The target is an Acidobacteriota bacterium protein annotated as containing a solute-binding protein family 3/N-terminal domain; the sequence used may represent just one domain.

Target sequence: MRRLLGMLLLVAAPFYSTHRARACGDKLLILGRPLHFRSRPASILAYAPPGSALEPMLASQQWTTAIAKGRHRVIVILTPERLFQVLKAERFDLILVAWAEATESPARVAGTSFPAVVVPVVANVSRENFRNAEKQYGVAIKSTGKSGEYLSEIDRAVGLHDLRMEAAARGKKNQNRGS

Starting minibinder, 77 residues: PPESPFAAALARAALAARQRDPERREFRFEGTVKGPDGDRRFEATARLKDGHIRVDVTEIDKNGERAEQIFDLPPPQ

Predicted starting complex, target first:
């Protein structure tokens, strides 16, 4: 059986529209915040060179379920050269990197990606390793987690990003708002 | 399962298909991905750019929930 493909394509039309913000007076919705922090779709760069702890995570259904639920957009980069090229050309809210590799080039990533939040991905999770990564970066993700854990940590990281954006905006307002 | 191999396999298929249409820079794919919670549909588009290939993969579960990931890959050796 041969498949002579590579051409025809099919575009699946979106079968459901993204829900827009509900304009309703439902007190339950207003009072009941989500169990996690505010969730907005985020742009995520995942630096996943071959063999990194991110590789199996990005393929897992727990991860893709979380990405779908949060409507996040993820771009996966495999080499340092492309990482820096993409960071110069595009902006991201979050940068996921294996914790073991993060200590090797955090200054390079931070220096080119502000205000993006660097999120270490921790393999071989022990309570100590995860806590250390979280202390160092303010947020961390286990490479083998459940979808709810991924969503929660991504929401925390987006919150950190938004705080950085607010602080930067205040600093520019105080120094020089005009270009 | 070899994770990035799925996107890499799509990139190889796009390059092979390009041999028959060298001007084409965009290739679309559809299929099913097996998983522990059952099969999920996928839609993917491979786009060739100078020195790299971007494979935009969207997985769609039975409820219509969409997970989009874009893989920025070097050309296969």
């Amino acid at each position: 059986m041969r498949r002579l493909l590579g051409m025809l394509l099919l575009v699946a039309a979106p079968f459901y529209s993204t829900h827009r913000a509900r304009a309703c007076g439902d007190k339950l919705l207003i009072l009941g915040r989500p169990l996690h922090f505010r969730s907005r779709p985020a742009s995520i760069l995942a630096y996943a060179p071959p063999g990194s702890a991110l590789e199996p995570m990005l393929a897992s259904q727990q991860w893709t379920t979380a990405i779908a639920k949060g409507r996040h957009r993820v771009i996966v980069i495999l080499t340092p050269e492309r990482l820096f090229q993409v960071l110069k050309a595009e902006r991201f809210d979050l940068i996921l990197v294996a914790w073991a590799e993060a200590t090797e080039s955090p200054a390079r990533v931070a220096g080119t990606s502000f205000p993006a939040v660097v999120v270490p991905v921790v393999a071989n999770v022990s309570r100590e390793n995860f806590r250390n990564a979280e202390k160092q970066y303010g947020v961390a993700i286990k490479s083998t987690g459940k979808s709810g854990e991924y969503l929660s940590e991504i929401d925390r990281a987006v919150g950190l990003h938004d705080l950085r954006m607010e602080a930067a905006a205040r600093g520019k307002k105080n120094q020089n708002r005009g270009s | 399962p070899p994770e990035s191999p799925f996107a890499a396999a799509l990139a190889r298929a796009a390059l092979a298909a390009r041999q028959r249409d060298p001007e084409r820079r965009e290739f679309r794919f559809e299929g099913t991905v097996k998983g522990p919670d059952g099969d999920r549909r996928f839609e993917a588009t491979a786009r060739l750019k100078d020195g790299h290939i971007r494979v935009d993969v969207t997985e769609i579960d039975k409820n219509g929930e969409r997970a989009e990931q874009i893989f920025d890959l070097p050309p296969p050796q």

The target site comprises a helical stretch from Glu55 to Lys69, a strand from Arg73 to Ile77, and a loop and helix bearing Leu78, Thr79, Glu81 and Arg82. The binder lays its fourth strand alongside the target strand. All structures are predictions, and effects on binding are inferred from the modelled interfaces rather than measured. Each variant carries substitutions in the binder and is compared with the incumbent, the best design up to that point.

## Variant 1: R20H/A67E

Binder Arg20, in the first helix, has no stable partner, while Ala67, in the fourth strand, nestles against target Thr64, Ile67 and Ala68. The modelled interface deteriorates sharply, and no reliable binding mode emerges. A larger, charged glutamate probably fits poorly against this snug, mostly nonpolar patch, although R20H may contribute.

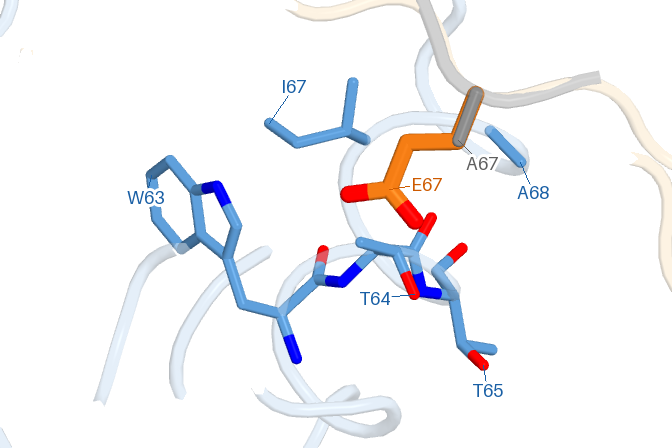
A67E laid onto the earlier pose beside target Thr64, Ile67 and Ala68, with the old side chain gray, the new one orange and target residues blue. Throughout, dashed lines are the polar contacts of just the one model drawn; some don't hold up in repeat predictions, and the text doesn't count them.

## Variant 2: R40Y/D72S

Arg40, in the binder's second strand, touches target Gln61 and hydrogen-bonds to Thr64 and Thr65. Binder Asp72 pairs its backbone with target Val76, contacts Ile77 and forms a salt bridge with Arg82. The pair is expected to hurt badly, leaving the binder without a credible placement. Serine cannot form the salt bridge and tyrosine lacks arginine's flexible reach; either could be responsible.

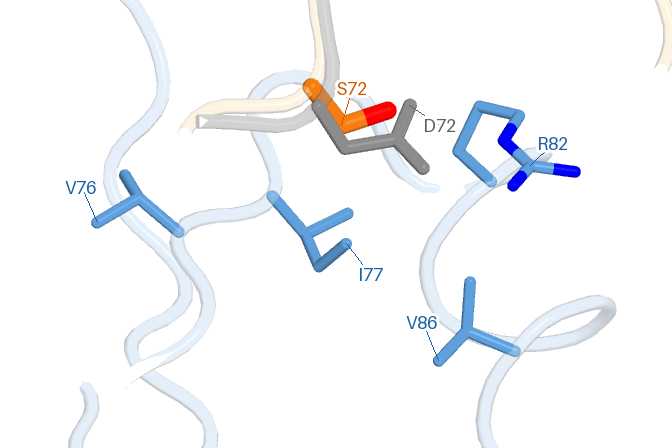
D72S laid onto the earlier pose near target Val76, Ile77 and Arg82.

## Variant 3: R40Q/D72E

Glutamine now replaces the binder arginine that bonds to the target threonines, and glutamate replaces the aspartate facing target Arg82. Again the modelled interface deteriorates greatly, with no dependable pose. Keeping the negative charge at 72 is not enough in this pairing, perhaps because side-chain length matters or because position 40 loses its positive charge.

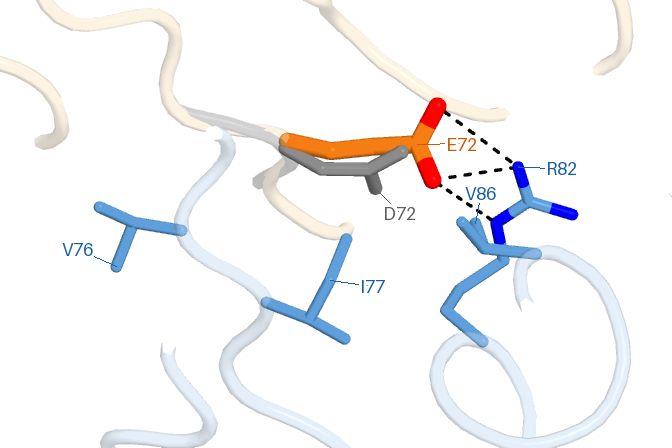
D72E with target Val76, Ile77 and Arg82.

## Variant 4: E3I/D61N

Glu3, in the binder's first helix, only grazes target Glu55, and Asp61, in the third strand, has no consistent contact. The modelled interface improves, and this variant becomes the incumbent. Ile3 rests against target Glu55, Leu58, Val76 and Leu78, whereas Asn61 remains unengaged. As the binder repositions, its Arg40 trades the threonine bonds for one to the backbone of target Ala59. Covering a hydrophobic patch while removing an acid near Glu55 is the likeliest explanation, though E3I is not tested alone.

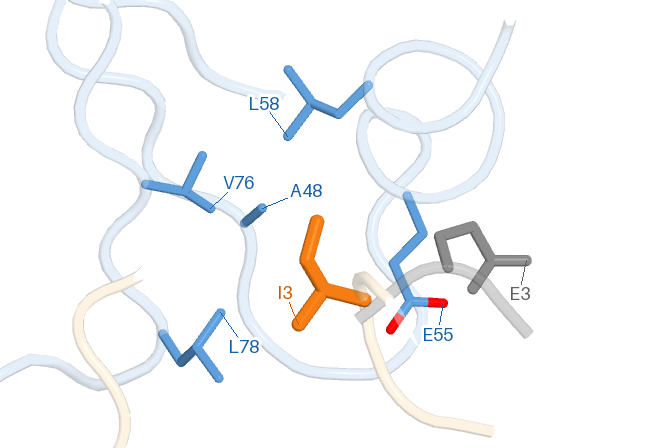
E3I among target Glu55, Leu58, Val76 and Leu78, with the old binder laid onto the new pose.

## Variant 5: D37N/H52Y

Both positions lie in binder loops: Asp37 brushes target Gln61, and His52 lies against target Arg82 and hydrogen-bonds to it. These substitutions are expected to help, and both are carried forward. In an adjusted pose, Asn37 hydrogen-bonds to Gln61, and Tyr52 retains contact with Arg82 without the hydrogen bond. An amide suits a glutamine partner and a broad aromatic ring suits arginine, so either could supply the gain.

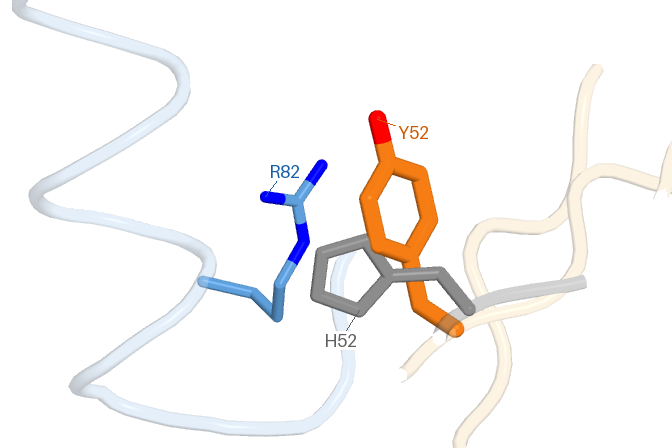
H52Y beside target Arg82, with the old binder laid onto the new pose.

## Variant 6: E30F/Q69N

Glu30, in the binder's first strand, makes no lasting contact. Gln69, in the fourth, hydrogen-bonds to target Trp63 and the Leu58 backbone and leans on Val74. A large deterioration of the modelled interface follows. Asn69 barely reaches Trp63 and Val74, Phe30 finds no partner, and binder Glu59 loses a bond to target Thr64 as the pose moves. The shorter amide probably cannot span the distance that glutamine does.

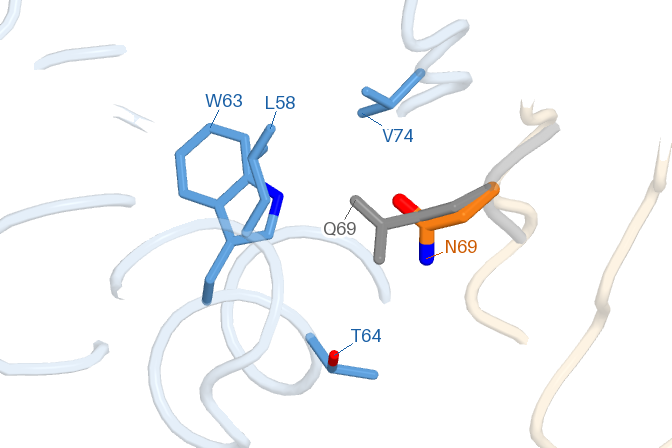
Q69N with target Leu58, Trp63 and Val74.

## Variant 7: R24A/R40K

Binder Arg24 is a loop residue with no regular partner; Arg40 now bonds to the backbone of target Ala59 and touches Gln61. The modelled interface is essentially unchanged in quality, and the incumbent stays. Lys40 only skims Gln61 and Thr64, and the binder settles differently. Arginine's particular contacts thus appear dispensable here, at least when a positive charge remains.

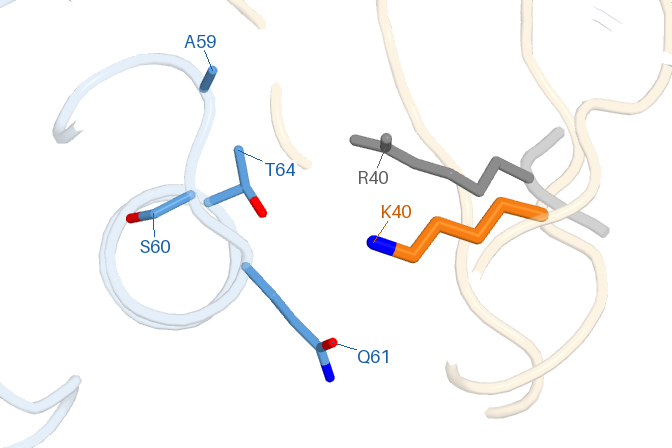
R40K near target Ala59, Gln61 and Thr64.

## Variant 8: E59L/P74E

Glu59, in the binder's third strand, hydrogen-bonds to target Thr64, and Pro74, just past the fourth strand, lightly touches target Leu78. The modelled interface improves, making this the new incumbent. Leu59 hardly contacts Thr64, but Glu74 hydrogen-bonds to target Thr79 and lies against Arg82, despite the nearby negative charge of Glu81. The binder's N-terminus also resettles, with Pro2 meeting target Glu55 and Ile3 bonding to it through the backbone, while leaving Leu78 for Ala59. The new polar contacts plausibly help, but the substitutions cannot be credited separately.

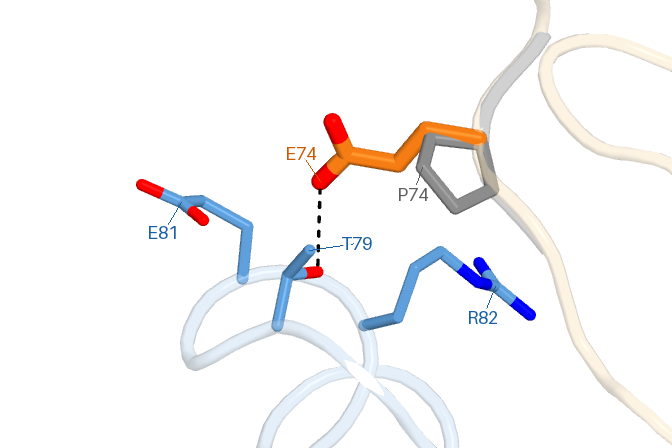
P74E near target Thr79, Glu81 and Arg82, with the old binder laid onto the new pose.

## Variant 9: R40K/E68R

In this incumbent, binder Arg40 bonds to target Thr64 and the Ala59 backbone, while Glu68, in the fourth strand, lies at the fringe of target Ile67 and His72. The combination is expected to hurt severely. Lys40 disengages, Arg68 approaches target Arg73, and the shifted N-terminus loses some contacts while gaining others. Since R40K was tolerated in an earlier background, repulsion between the arginines is the stronger suspect.

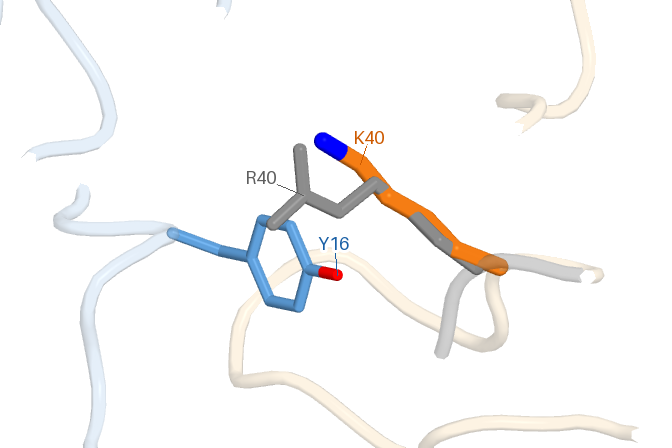
R40K with target Tyr16, the old binder laid onto the new pose.

## Variant 10: L15A/E68R

Leu15, in the binder's first helix, has no persistent target contact, and Glu68 again starts at the edge of target Ile67 and His72. The modelled interface deteriorates markedly. Ala15 stays unengaged, Arg68 again sits near target Arg73, and binder Ile3 and Ser4 lose their backbone bonds to target Glu55. The recurrence supports charge repulsion, although a smaller residue at 15 could also loosen the binder's fold.

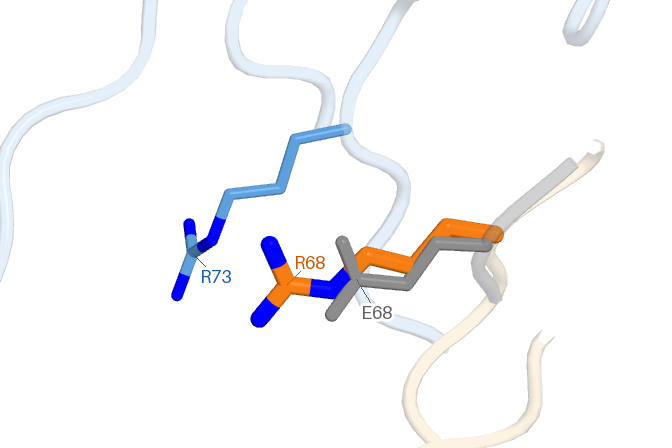
E68R beside target Arg73, with the old binder laid onto the new pose.

## Variant 11: Y52V/K62R

Binder Tyr52 rests on target Arg82, whereas Lys62, in a loop, has no fixed partner. This variant is expected to hurt. Val52 still touches Arg82 and Arg62 adds no contact, but the binder shifts and its Glu74 lets go of target Thr79. A small branched side chain may support this end of the interface less well than a ring.

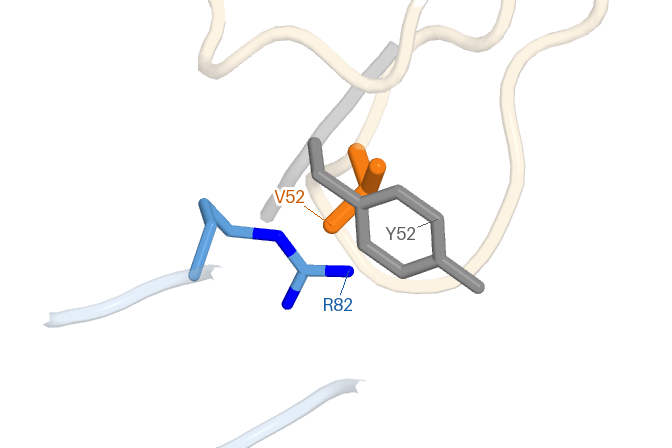
Y52V beside target Arg82.

## Variant 12: N37H/G64D

Binder Asn37 hydrogen-bonds to target Gln61, and Gly64, in the fourth strand, is not engaged. Little changes in the quality of the modelled interface, so the incumbent is retained. Neither new residue holds a target contact, and the backbone bonds from binder Ile3 and Ser4 to target Glu55 disappear. Those bonds and the one to Gln61 seem to be nonessential.

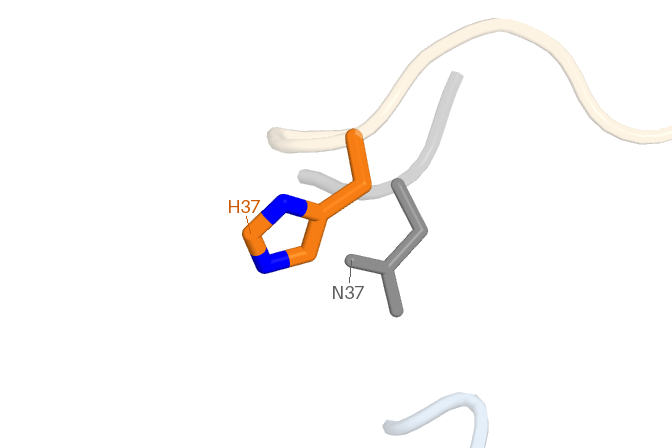
N37H, with the old binder laid onto the new pose and no target residue close enough to draw.

## Variant 13: N37D/I70Y

Binder Asn37, the partner of target Gln61, reverts to aspartate. Ile70 pairs its backbone with target Val74 and Val76 and sets its side chain against Ile75. The modelled interface deteriorates substantially. Yet Tyr70 preserves those interactions and Asp37 bonds to the Gln61 backbone, though binder Glu74 parts from target Arg82. The contacts do not explain so large a loss.

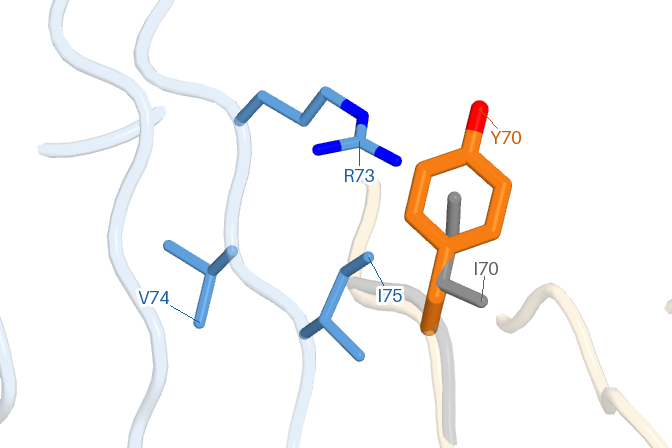
I70Y along target Arg73, Val74 and Ile75.

## Variant 14: N61R/A67I

Binder Asn61 by now hydrogen-bonds to target Thr65, and Ala67 sits against target Thr64. These changes are expected to hurt greatly, and the complex can no longer be modelled with confidence. Both add bulk facing the target helix. Together with variant 1, this suggests that position 67 has little room, whether the replacement is charged or hydrophobic.

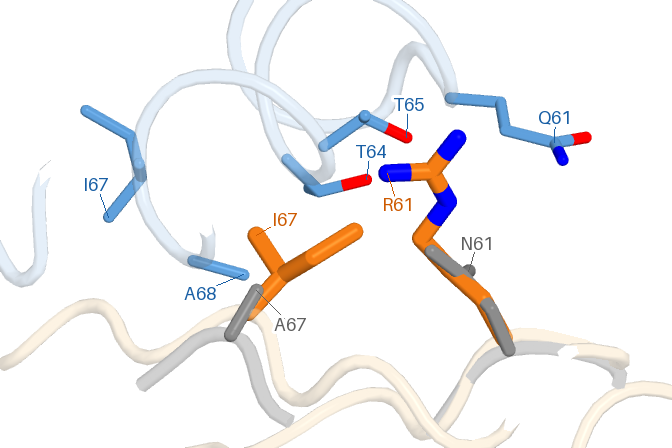
A67I and N61R laid onto the earlier pose near target Gln61, Thr64, Thr65, Ile67 and Ala68.

## Variant 15: R54L/Q69I

Arg54, in the binder's third strand, forms a salt bridge with target Glu90, though it lies near Arg73 and Arg82. Binder Gln69 bonds to target Trp63 and the Leu58 backbone. The result is a steep deterioration of the modelled interface. Leu54 loses touch with the target, and Ile69 keeps only the contact with Val74. Added packing by binder Leu59 and Ala67 in the altered pose apparently cannot replace the polar links.

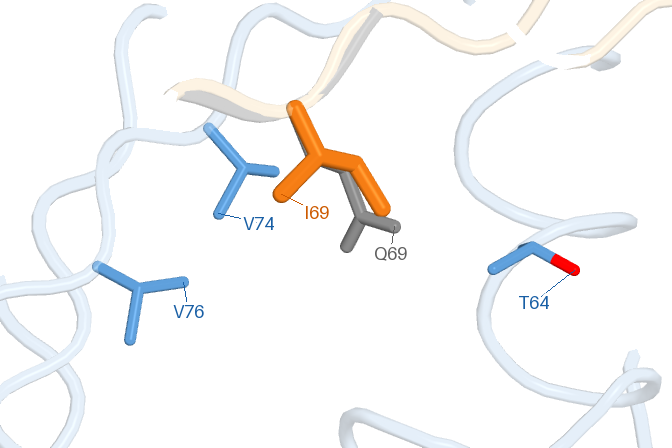
Q69I near target Thr64, Val74 and Val76, with the old binder laid onto the new pose.

## Variant 16: I3D/S4W

Binder Ile3 contacts target Leu58 and Ala59, Ser4 touches Leu78, and both hydrogen-bond to Glu55. The pair is expected to hurt considerably. Asp3 disengages, and Trp4 occupies the patch formed by target Glu55, Leu58, Val76 and Leu78. The binder moves, breaking the bonds from its Arg40 to target Ala59 and its Glu74 to target Thr79. Aspartate probably suits this nonpolar, Glu55-flanked surface poorly, and tryptophan may cover it only by displacing the binder.

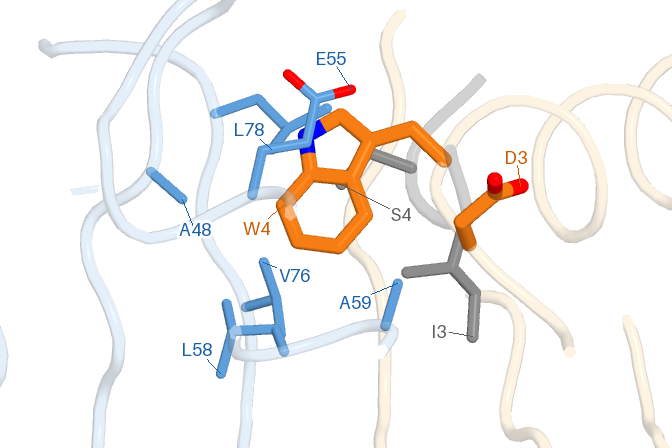
S4W and I3D with target Glu55, Leu58, Ala59, Val76 and Leu78.

## Final design

The best design is variant 8, which accumulates E3I/D37N/H52Y/E59L/D61N/P74E. Its interface is confidently modelled and greatly improved over the start.

Final sequence: PPISPFAAALARAALAARQRDPERREFRFEGTVKGPNGDRRFEATARLKDGYIRVDVTLINKNGERAEQIFDLEPPQ

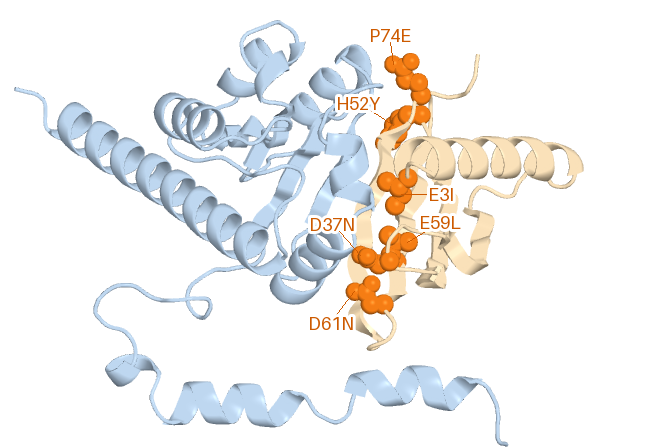
The whole final complex, with the target pale blue, the binder pale orange and side chains that differ from the start as orange spheres.

## What the predictions favor

Because substitutions come in pairs, these preferences are inferences. The core is the binder's fourth strand, with Ile70 and Asp72 pairing with the target backbone at Val74 and Val76, and Phe71 and Leu73 covering target Val76 and Leu78. The predictions favor a small residue at binder position 67, glutamine at 69 to reach target Trp63 and Leu58, and retention of Ile70 and of Asp72, which faces target Arg82.

Around this core, they favor an aliphatic side chain at binder position 3 for the target Leu58 patch, with a small polar neighbor at 4. At the other end, they favor an aromatic ring at 52 against target Arg82, arginine at 54 for Glu90, and glutamate at 74 for Thr79. Position 37 appears more tolerant, and 40 accepts lysine in one background.

The changes to avoid are bulk at binder position 67, a shorter or nonpolar residue at 69, an acid at 3, and a positive charge at 68 beside target Arg73.